Researcher: The target is the bacterial putative acetyltransferase SACOL2570: MYLLAYIREYAWVGAGATILPGVCIGRHAIVGAGSVVTKDVPDYAVAVGNPAKVIKMLDKEKFQED

The starting antibody Fv, numbered sequentially along each chain, is: VH: QVQLVQSGAEVKKPGASVKVSCKASGYTFGAHFMTWVRQAPGQGLEWMGWIFPAIGLTNYAQRLQGRVTMTTDTSTSTAYMELRSLRSDDTAVYYCARLDLQFSGNPGEALDPWGQGTLVTVSS VL: DIQMTQSPSSLSASVGDRVTITCRASQSVYDQVNWYQQKPGKAPKLLISAASGLQSGVPSRFSGSGSGTDFTLTISSLQPDDFATYYCQQTYYDPDTFGQGTKLEIK

Modelled complex:
Amino acid sequence: MYLLAYIREYAWVGAGATILPGVCIGRHAIVGAGSVVTKDVPDYAVAVGNPAKVIKMLDKEKFQED
Amino acid sequence: QVQLVQSGAEVKKPGASVKVSCKASGYTFGAHFMTWVRQAPGQGLEWMGWIFPAIGLTNYAQRLQGRVTMTTDTSTSTAYMELRSLRSDDTAVYYCARLDLQFSGNPGEALDPWGQGTLVTVSS
Amino acid sequence: DIQMTQSPSSLSASVGDRVTITCRASQSVYDQVNWYQQKPGKAPKLLISAASGLQSGVPSRFSGSGSGTDFTLTISSLQPDDFATYYCQQTYYDPDTFGQGTKLEIK
């Protein structure tokens, strides 16, 4: 069995980021450049680092009209 | 090395608009939030909002919603903040600041650097 | 919105004193609190990021600590150059919010 990474709509993934198998990058999430993402990034979250850590939750009310 | 240079001071009448520019250099402009903060004379720092230039995403302070627009021109690495329908209590120094993504040590975000500030005076 | 409450609002201390400024968040912001120094007529300057991360070029007498809701900026041995207003800021929840500031006067 193999696992895929999944990047949901409107996510932004910075240059040089590594997303491990089985990880989901949530809707409207931002992954900082050069980050190593080892766990799911929630919708509307900003994640940075190696391993990546959620450092900010964006206000989802500001995204109501995709 | 990283530098934010803002446009010069402005004097406006009530009801007018102002557009402050912030030219960035020394970093990847689109990869960081650009935050605008203002400070009325003798007062604290007031967050106005941010823009993420790579995708044009914005978030504005609730009490400024409808009066403020933040934009960028990535070809010139310049951010803009426009405040419309000016009132005397909009008199303040307006700062741009890069919300820098911090990787090493304890990851986070912080405002570094700040522009030099732009005084906007609304006189009536 | 997250409220950030600083204490004290103003403070006088002597050169060489240990000074502590606190900031309380209205709910947990984990470790995502920054500290800034502002001198009159100047833009704020970042001192501490992510509760305890001392920025390059900031004297080692400055330190930060805390997590959750309670955060502290400490100056271990106050110097004349430390006369300024200090602000905390949380960045975990949007919108980012600042404390109201602490004015430090040196006697």
């Amino acid at each position: 069995m193999y696992l895929l990474a999944y990047i949901r709509e409107y996510a932004w993934v910075g240059a040089g980021a590594t997303i491990l198998p089985g990880v989901c990058i949530g809707r409207h999430a931002i992954v900082g450049a050069g980050s190593v993402v080892t766990k799911d990034v929630p919708d509307y979250a900003v994640a940075v680092g190696n391993p990546a850590k959620v450092i900010k939750m964006l206000d989802k009310e500001k995204f109501q009209e995709d | 090395q990283v530098q934010l240079v803002q446009s010069g001071a402005e004097v406006k009448k009530p009801g007018a608009s102002v557009k402050v520019s912030c030219k960035a250099s020394g970093y990847t402009f689109g990869a960081h939030f650009m935050t605008w903060v203002r400070q009325a004379p003798g007062q604290g720092l007031e967050w106005m909002g941010w823009i993420f230039p790579a995708i044009g995403l914005t978030n504005y302070a609730q009490r400024l919603q409808g009066r403020v627009t933040m934009t960028t021109d990535t070809s010139t690495s310049t951010a803009y903040m426009e405040l419309r329908s000016l009132r005397s209590d909009d008199t303040a120094v307006y700062y741009c600041a890069r919300l820098d993504l911090q990787f090493s040590g304890n990851p986070g975000e912080a405002l570094d650097p700040w522009g030099q500030g732009t005084l906007v005076t609304v006189s009536s | 919105d997250i409220q950030m409450t600083q204490s004290p609002s103003s403070l006088s201390a002597s050169v060489g004193d240990r000074v502590t400024i606190t900031c309380r968040a209205s709910q947990s912001v984990y470790d995502q609190v920054n500290w800034y120094q502002q001198k009159p007529g100047k833009a704020p300057k970042l001192l501490i990021s992510a509760a305890s991360g001392l920025q390059s070029g900031v004297p080692s007498r400055f330190s930060g600590s805390g997590s959750g809701t309670d955060f502290t900026l400490t100056i271990s041995s106050l110097q004349p150059d430390d006369f300024a207003t200090y602000y905390c800021q949380q960045t975990y929840y949007d919108p980012d919010t600042f404390g109201q500031g602490t004015k430090l006067e040196i006697k």

Modeller: The structures and binding effects, however plausible, are all computed rather than measured.

Researcher: True or false: asparagine in place of heavy Phe52 changes binding very little.

Modeller: False; predicted binding deteriorates sharply. The ring in CDR-H2 lies against target Trp12 and Ile30, and with asparagine no reliable pose emerges. A small polar amide probably cannot cover that hydrophobic patch. The starting design remains the incumbent.

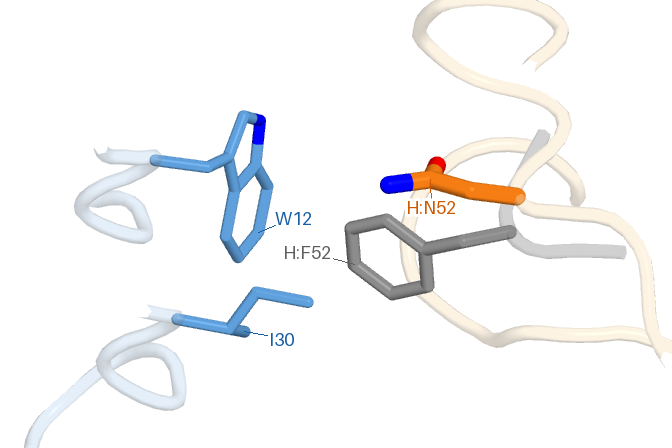
Asparagine in place of heavy Phe52, overlaid on the earlier pose, with the old side chain gray, the new one orange, and target Trp12 and Ile30 blue. Each close-up shows one of several predicted models, with close polar atoms joined by dashes; the description keeps to bonds found in a majority of the models.

Researcher: Were the binder to carry methionine in place of light Asp94, how would it fare?

Modeller: Likely worse than the incumbent. This CDR-L3 aspartate touches target Leu58 and makes a backbone hydrogen bond with target Met57. Methionine could in principle keep both, but its pose is uncertain, so the contacts leave the loss unexplained.

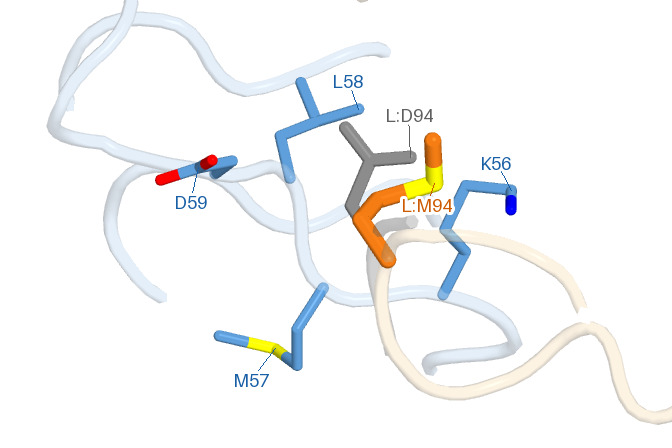
Methionine in place of light Asp94, with target Lys56 through Asp59.

Researcher: Is leucine in place of heavy Phe33, with serine in place of light Tyr92, an upgrade?

Modeller: No, it's a large predicted downgrade, with no dependable pose. Heavy Phe33 sits against target Ile30, Val46 and Leu58, while light Tyr92 covers target Val54, Ile55 and Met57. Shrinking both presumably sacrifices hydrophobic packing, though neither swap can be blamed individually.

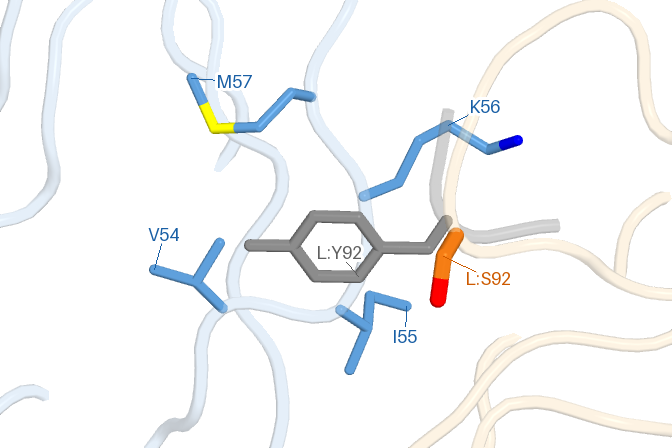
Serine in place of light Tyr92, with target Val54 through Met57.

Researcher: Could glutamine in place of heavy Phe33, with phenylalanine in place of heavy Leu57, cost some grip?

Modeller: Yes, the modelled grip loosens greatly, and the binder cannot be placed with confidence. Glutamine brings a polar group to a hydrophobic site in CDR-H1, but replacing heavy Leu57, which meets target Phe63, may also contribute.

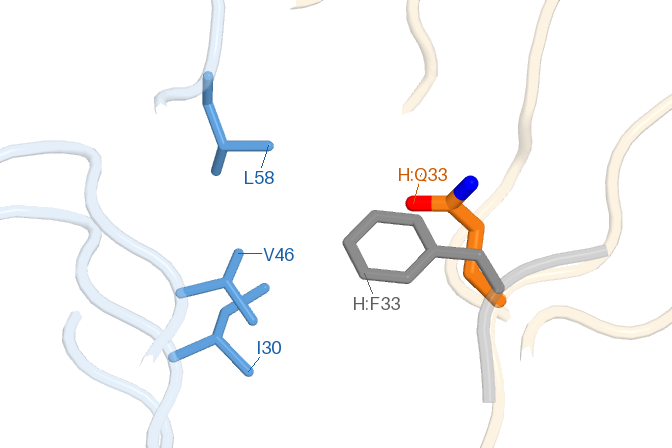
Glutamine in place of heavy Phe33, overlaid on the earlier pose, with target Ile30, Val46 and Leu58.

Researcher: True or false: glutamate in place of heavy Pro107, plus phenylalanine in place of light Tyr92, changes little.

Modeller: False; predicted binding improves, and both swaps join the incumbent. Light Phe92 keeps tyrosine's packing and its backbone hydrogen bond to target Met57, and also reaches target Lys56. Heavy Glu107 gives up proline's contact with target Gly49 and finds no lasting partner.

Elsewhere, heavy Ala31 gains target Trp12, heavy Leu101 gains target Val46, and heavy Phe103 trades target Val48 for a backbone hydrogen bond to target Ala33. Heavy Asn106 loses its bond to target Lys53. This round alone cannot divide the credit.

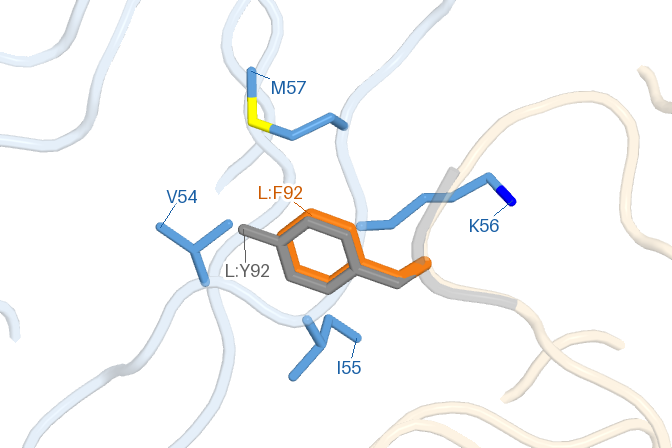
Phenylalanine in place of light Tyr92, with target Val54 through Met57.

Researcher: How would glutamine in place of heavy Ala54 fare?

Modeller: Likely far worse than the incumbent. Alanine rests against target Trp12, whereas glutamine yields no trustworthy pose. The spot may have room only for a small side chain.

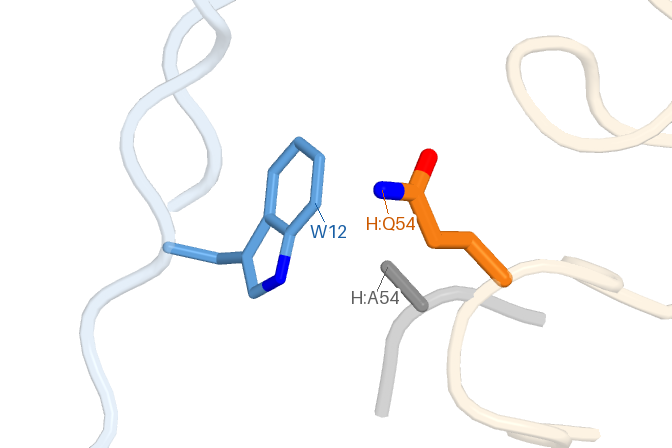
Glutamine in place of heavy Ala54, with target Trp12.

Researcher: Is arginine in place of heavy Leu57 an upgrade?

Modeller: Yes, it's a predicted upgrade, and it carries forward. Arginine preserves the contact with target Phe63, and heavy Glu109 picks up target Val48. A positive charge may suit the target's acidic tail, although no new salt bridge appears.

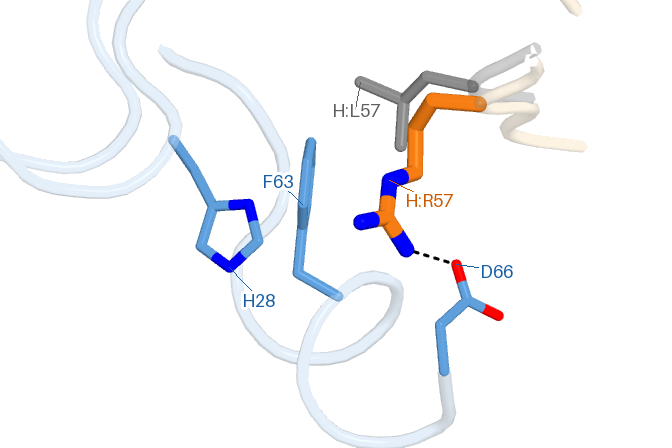
Arginine in place of heavy Leu57, with target His28, Phe63 and Asp66.

Researcher: Could tyrosine in place of light Asp31 cost some grip?

Modeller: Yes, the computed grip loosens greatly. The CDR-L1 salt bridge to target Lys53 disappears, and tyrosine makes no stable contact. Heavy Glu107 takes over that lysine and other polar contacts form, but heavy Leu101 loses target Val46, and heavy Phe103 loses target Ala33 and Gly49. The original charge pair may help position the whole interface.

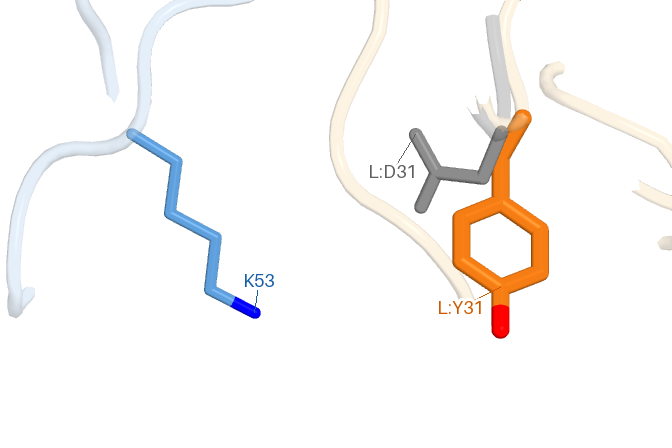
Tyrosine in place of light Asp31, with target Lys53.

Researcher: True or false: tryptophan in place of heavy Gln102 makes little difference.

Modeller: False; binding is expected to deteriorate. This CDR-H3 glutamine sits against target Ala33, which tryptophan only grazes, and heavy Glu109 loses target Val48. The bulky ring probably fits poorly here.

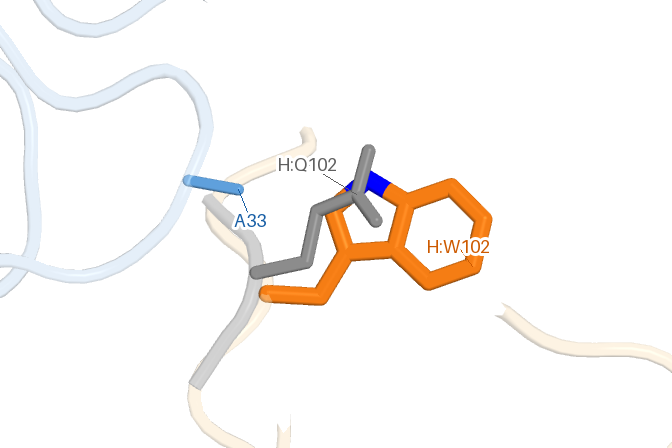
Tryptophan in place of heavy Gln102, with target Ala33.

Researcher: Were the binder to return to tyrosine in place of light Phe92, how would it fare?

Modeller: Likely worse than the incumbent. Position 92 loses target Lys56 while keeping its other contacts, and heavy Glu109 loses target Val48. This isolates one of the earlier paired swaps and suggests phenylalanine helps in its own right, perhaps because a hydroxyl is awkward on this largely nonpolar surface.

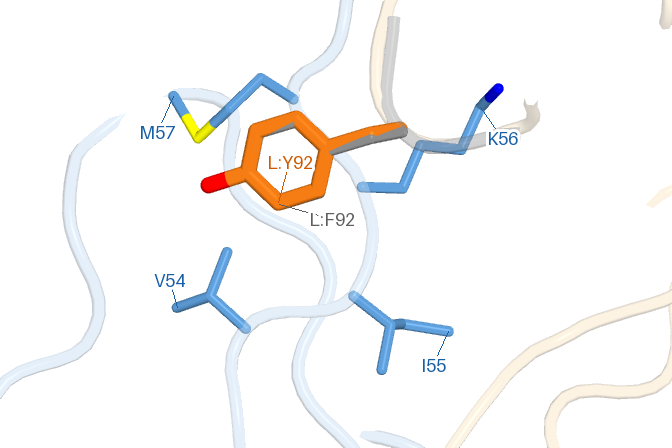
Tyrosine in place of light Phe92, with target Val54 through Met57.

Researcher: Is leucine in place of light Phe92 an upgrade?

Modeller: No, it's a predicted sideways move, so phenylalanine stays. Leucine retains target Lys56 and the backbone bond but stops packing against target Val54, Ile55 and Met57. Light Tyr93 now meets that methionine, possibly compensating, while heavy Leu101 loses target Val48. An aromatic ring seems optional at light 92.

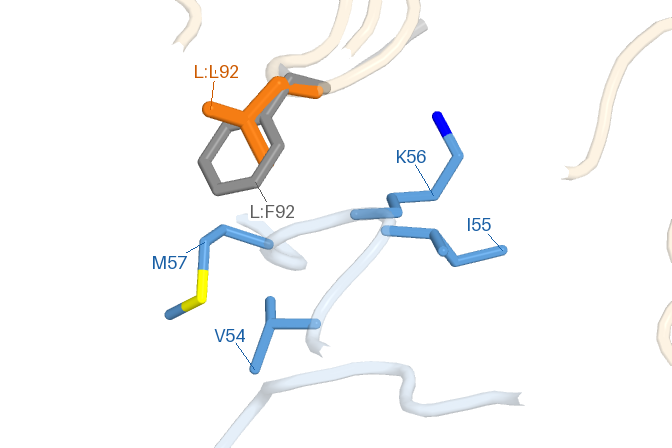
Leucine in place of light Phe92, with target Val54 through Met57.

Researcher: Could tryptophan in place of heavy Phe33, with proline in place of light Phe92, cost some grip?

Modeller: Yes, the predicted grip loosens severely, leaving no credible pose. Tryptophan may crowd target Ile30, Val46 and Leu58, and proline may distort the backbone that bonds to target Met57. Either or both could be responsible.

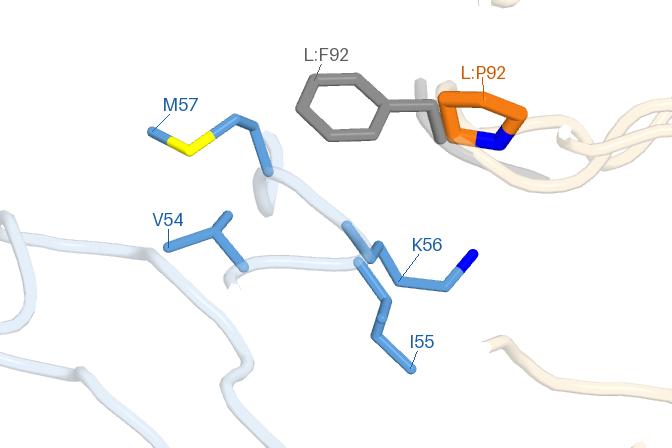
Proline in place of light Phe92, with target Val54 through Met57.

Researcher: True or false: leucine in place of light Asp94 leaves binding much the same.

Modeller: False; modelled binding deteriorates sharply, and the pose becomes uncertain. In the incumbent, this aspartate forms a salt bridge with target Lys56, which leucine cannot make. Together with the methionine result, that suggests hydrophobic side chains are unsuited here.

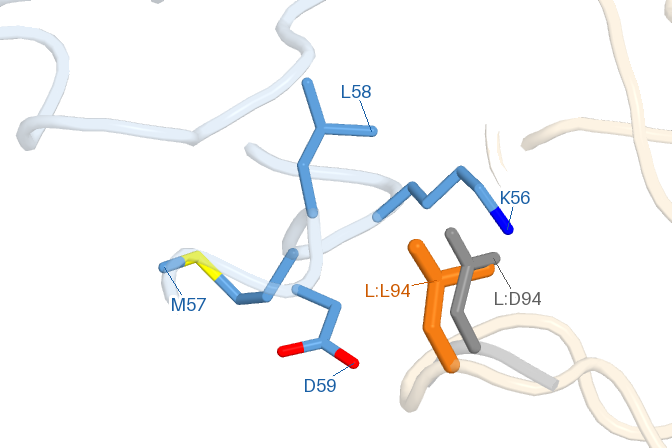
Leucine in place of light Asp94, overlaid on the earlier pose, with target Lys56 through Asp59.

Researcher: How would glutamate in place of light Asp96 fare?

Modeller: Likely better, and it enters the incumbent. Both acids form a salt bridge with target Lys56, and heavy Glu109 loses target Val48, so the contacts alone don't explain the gain. The longer side chain may reach the lysine with better geometry.

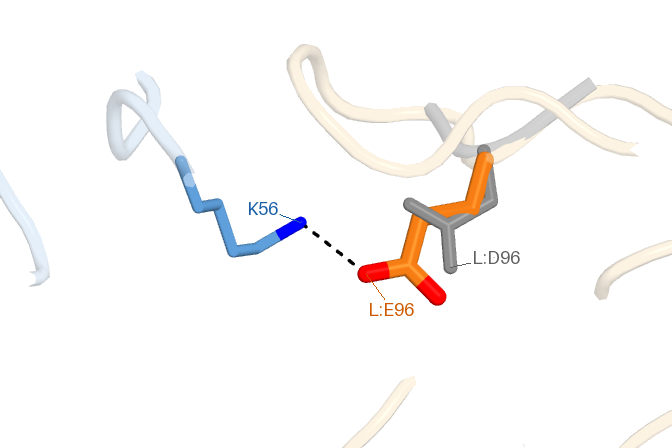
Glutamate in place of light Asp96, with target Lys56.

Researcher: Is histidine in place of heavy Asn59, with leucine in place of heavy Phe103, an upgrade?

Modeller: No, it's a predicted downgrade. Histidine touches target Asp59 and Lys62 but lacks asparagine's hydrogen bond to that lysine. Leucine loses phenylalanine's backbone bond to target Ala33 and its packing against target Gly49 and Asn50. Heavy Glu107 gains target Lys53, while heavy Ala31 leaves target Trp12. Each swap gives something up, so either may be at fault.

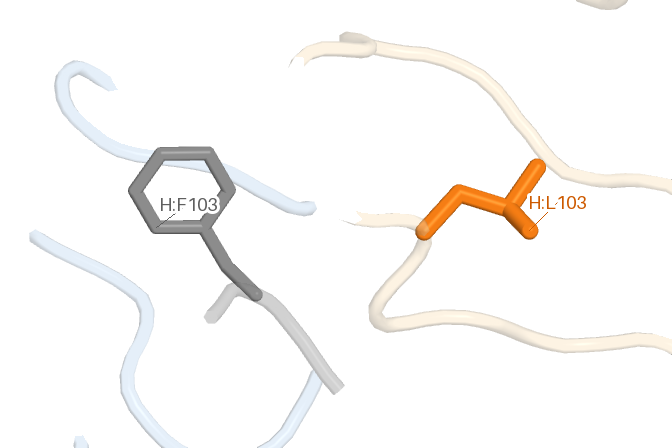
Leucine in place of heavy Phe103, with the old binder overlaid on the new pose.

Researcher: Could proline in place of heavy Leu101 cost some grip?

Modeller: Yes, the grip is expected to loosen greatly. Leucine covers target Val46 and Val48, whereas proline holds nothing steadily. Heavy Gln102 and Phe103 lose their links to target Ala33, and heavy Asn59 touches target Lys62 without its hydrogen bond. Proline probably both removes a hydrophobic anchor and reshapes CDR-H3.

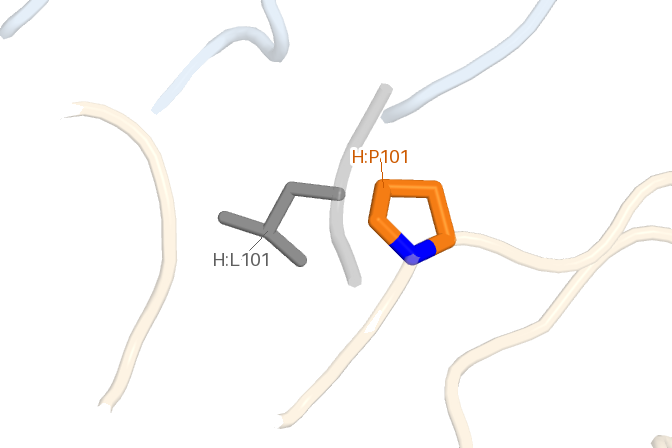
Proline in place of heavy Leu101, with the old binder overlaid on the new pose.

Researcher: True or false: phenylalanine in place of heavy Ala54, plus lysine in place of heavy Arg57, changes little.

Modeller: False; computed binding deteriorates markedly. The two positions still meet target Trp12 and Phe63 respectively, and heavy Asn59 slips from a hydrogen bond to simple contact with target Lys62. That hardly explains so large a drop. Crowding at heavy 54 would fit the glutamine result, but the lysine swap may matter too.

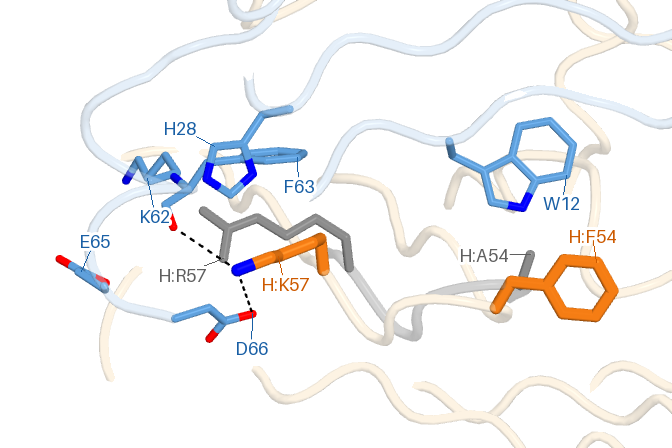
Phenylalanine in place of heavy Ala54 and lysine in place of heavy Arg57, with target residues including Trp12, Lys62 and Phe63.

Researcher: Were the binder to carry tyrosine in place of heavy Phe103 and asparagine in place of light Asp94, how would it fare?

Modeller: Likely far worse than the incumbent. Tyrosine shifts from target Gly49 and Asn50 to target Gly32, Ala33 and Val48, hydrogen bonding to the alanine's backbone. Asparagine loses the salt bridge and only brushes target Lys56 through Asp59. Heavy Glu107 and Glu109 gain contacts, but heavy Ala31, Asn59 and Leu101 lose some. The missing charge fits the other light 94 results, though this round cannot separate the swaps.

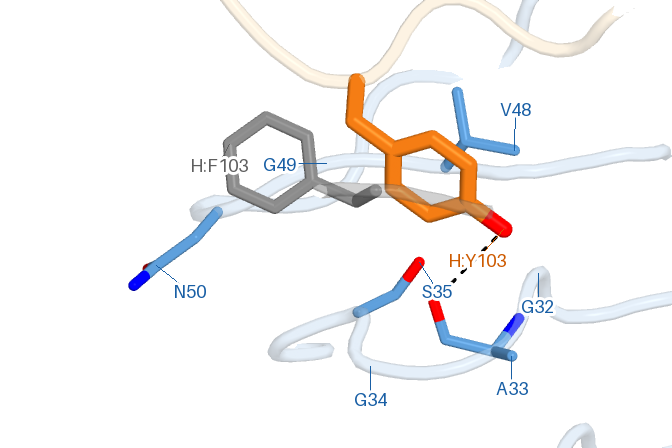
Tyrosine in place of heavy Phe103, with target residues including Gly32, Ala33, Val48 and Gly49.

Researcher: Which design is best overall?

Modeller: The one with heavy Arg57 and Glu107 and light Phe92 and Glu96. It has a confidently modelled interface and is predicted to bind far better than the start: VH: QVQLVQSGAEVKKPGASVKVSCKASGYTFGAHFMTWVRQAPGQGLEWMGWIFPAIGRTNYAQRLQGRVTMTTDTSTSTAYMELRSLRSDDTAVYYCARLDLQFSGNEGEALDPWGQGTLVTVSS VL: DIQMTQSPSSLSASVGDRVTITCRASQSVYDQVNWYQQKPGKAPKLLISAASGLQSGVPSRFSGSGSGTDFTLTISSLQPDDFATYYCQQTFYDPETFGQGTKLEIK

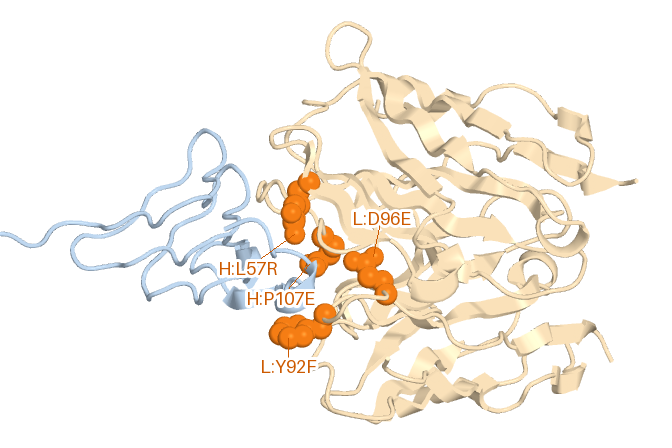
The final complex, with the target pale blue, the binder pale orange, and side chains that differ from the start as orange spheres.

Researcher: What does this target want from a binder?

Modeller: The predictions favor hydrophobic cover for target Trp12, Ile30, Val46, Val48 and Leu58, supplied by heavy Phe33, Trp50, Phe52 and Leu101, with a small alanine at heavy 54. They also favor acids facing the target's lysines: light Asp31 for Lys53, and light Asp94 and Glu96 for Lys56.

Light 92 does best with nonpolar phenylalanine or leucine, its backbone bonded to target Met57, and arginine suits heavy 57 beside target Phe63. Heavy Phe33, Asn59 and Phe103 look worth keeping, though that evidence comes from paired swaps, and heavy Glu107's own contribution is unknown.

The predictions argue against removing those light-chain acids, putting a small polar residue at heavy 52, adding bulk at heavy 54 or 102, or placing proline at heavy 101.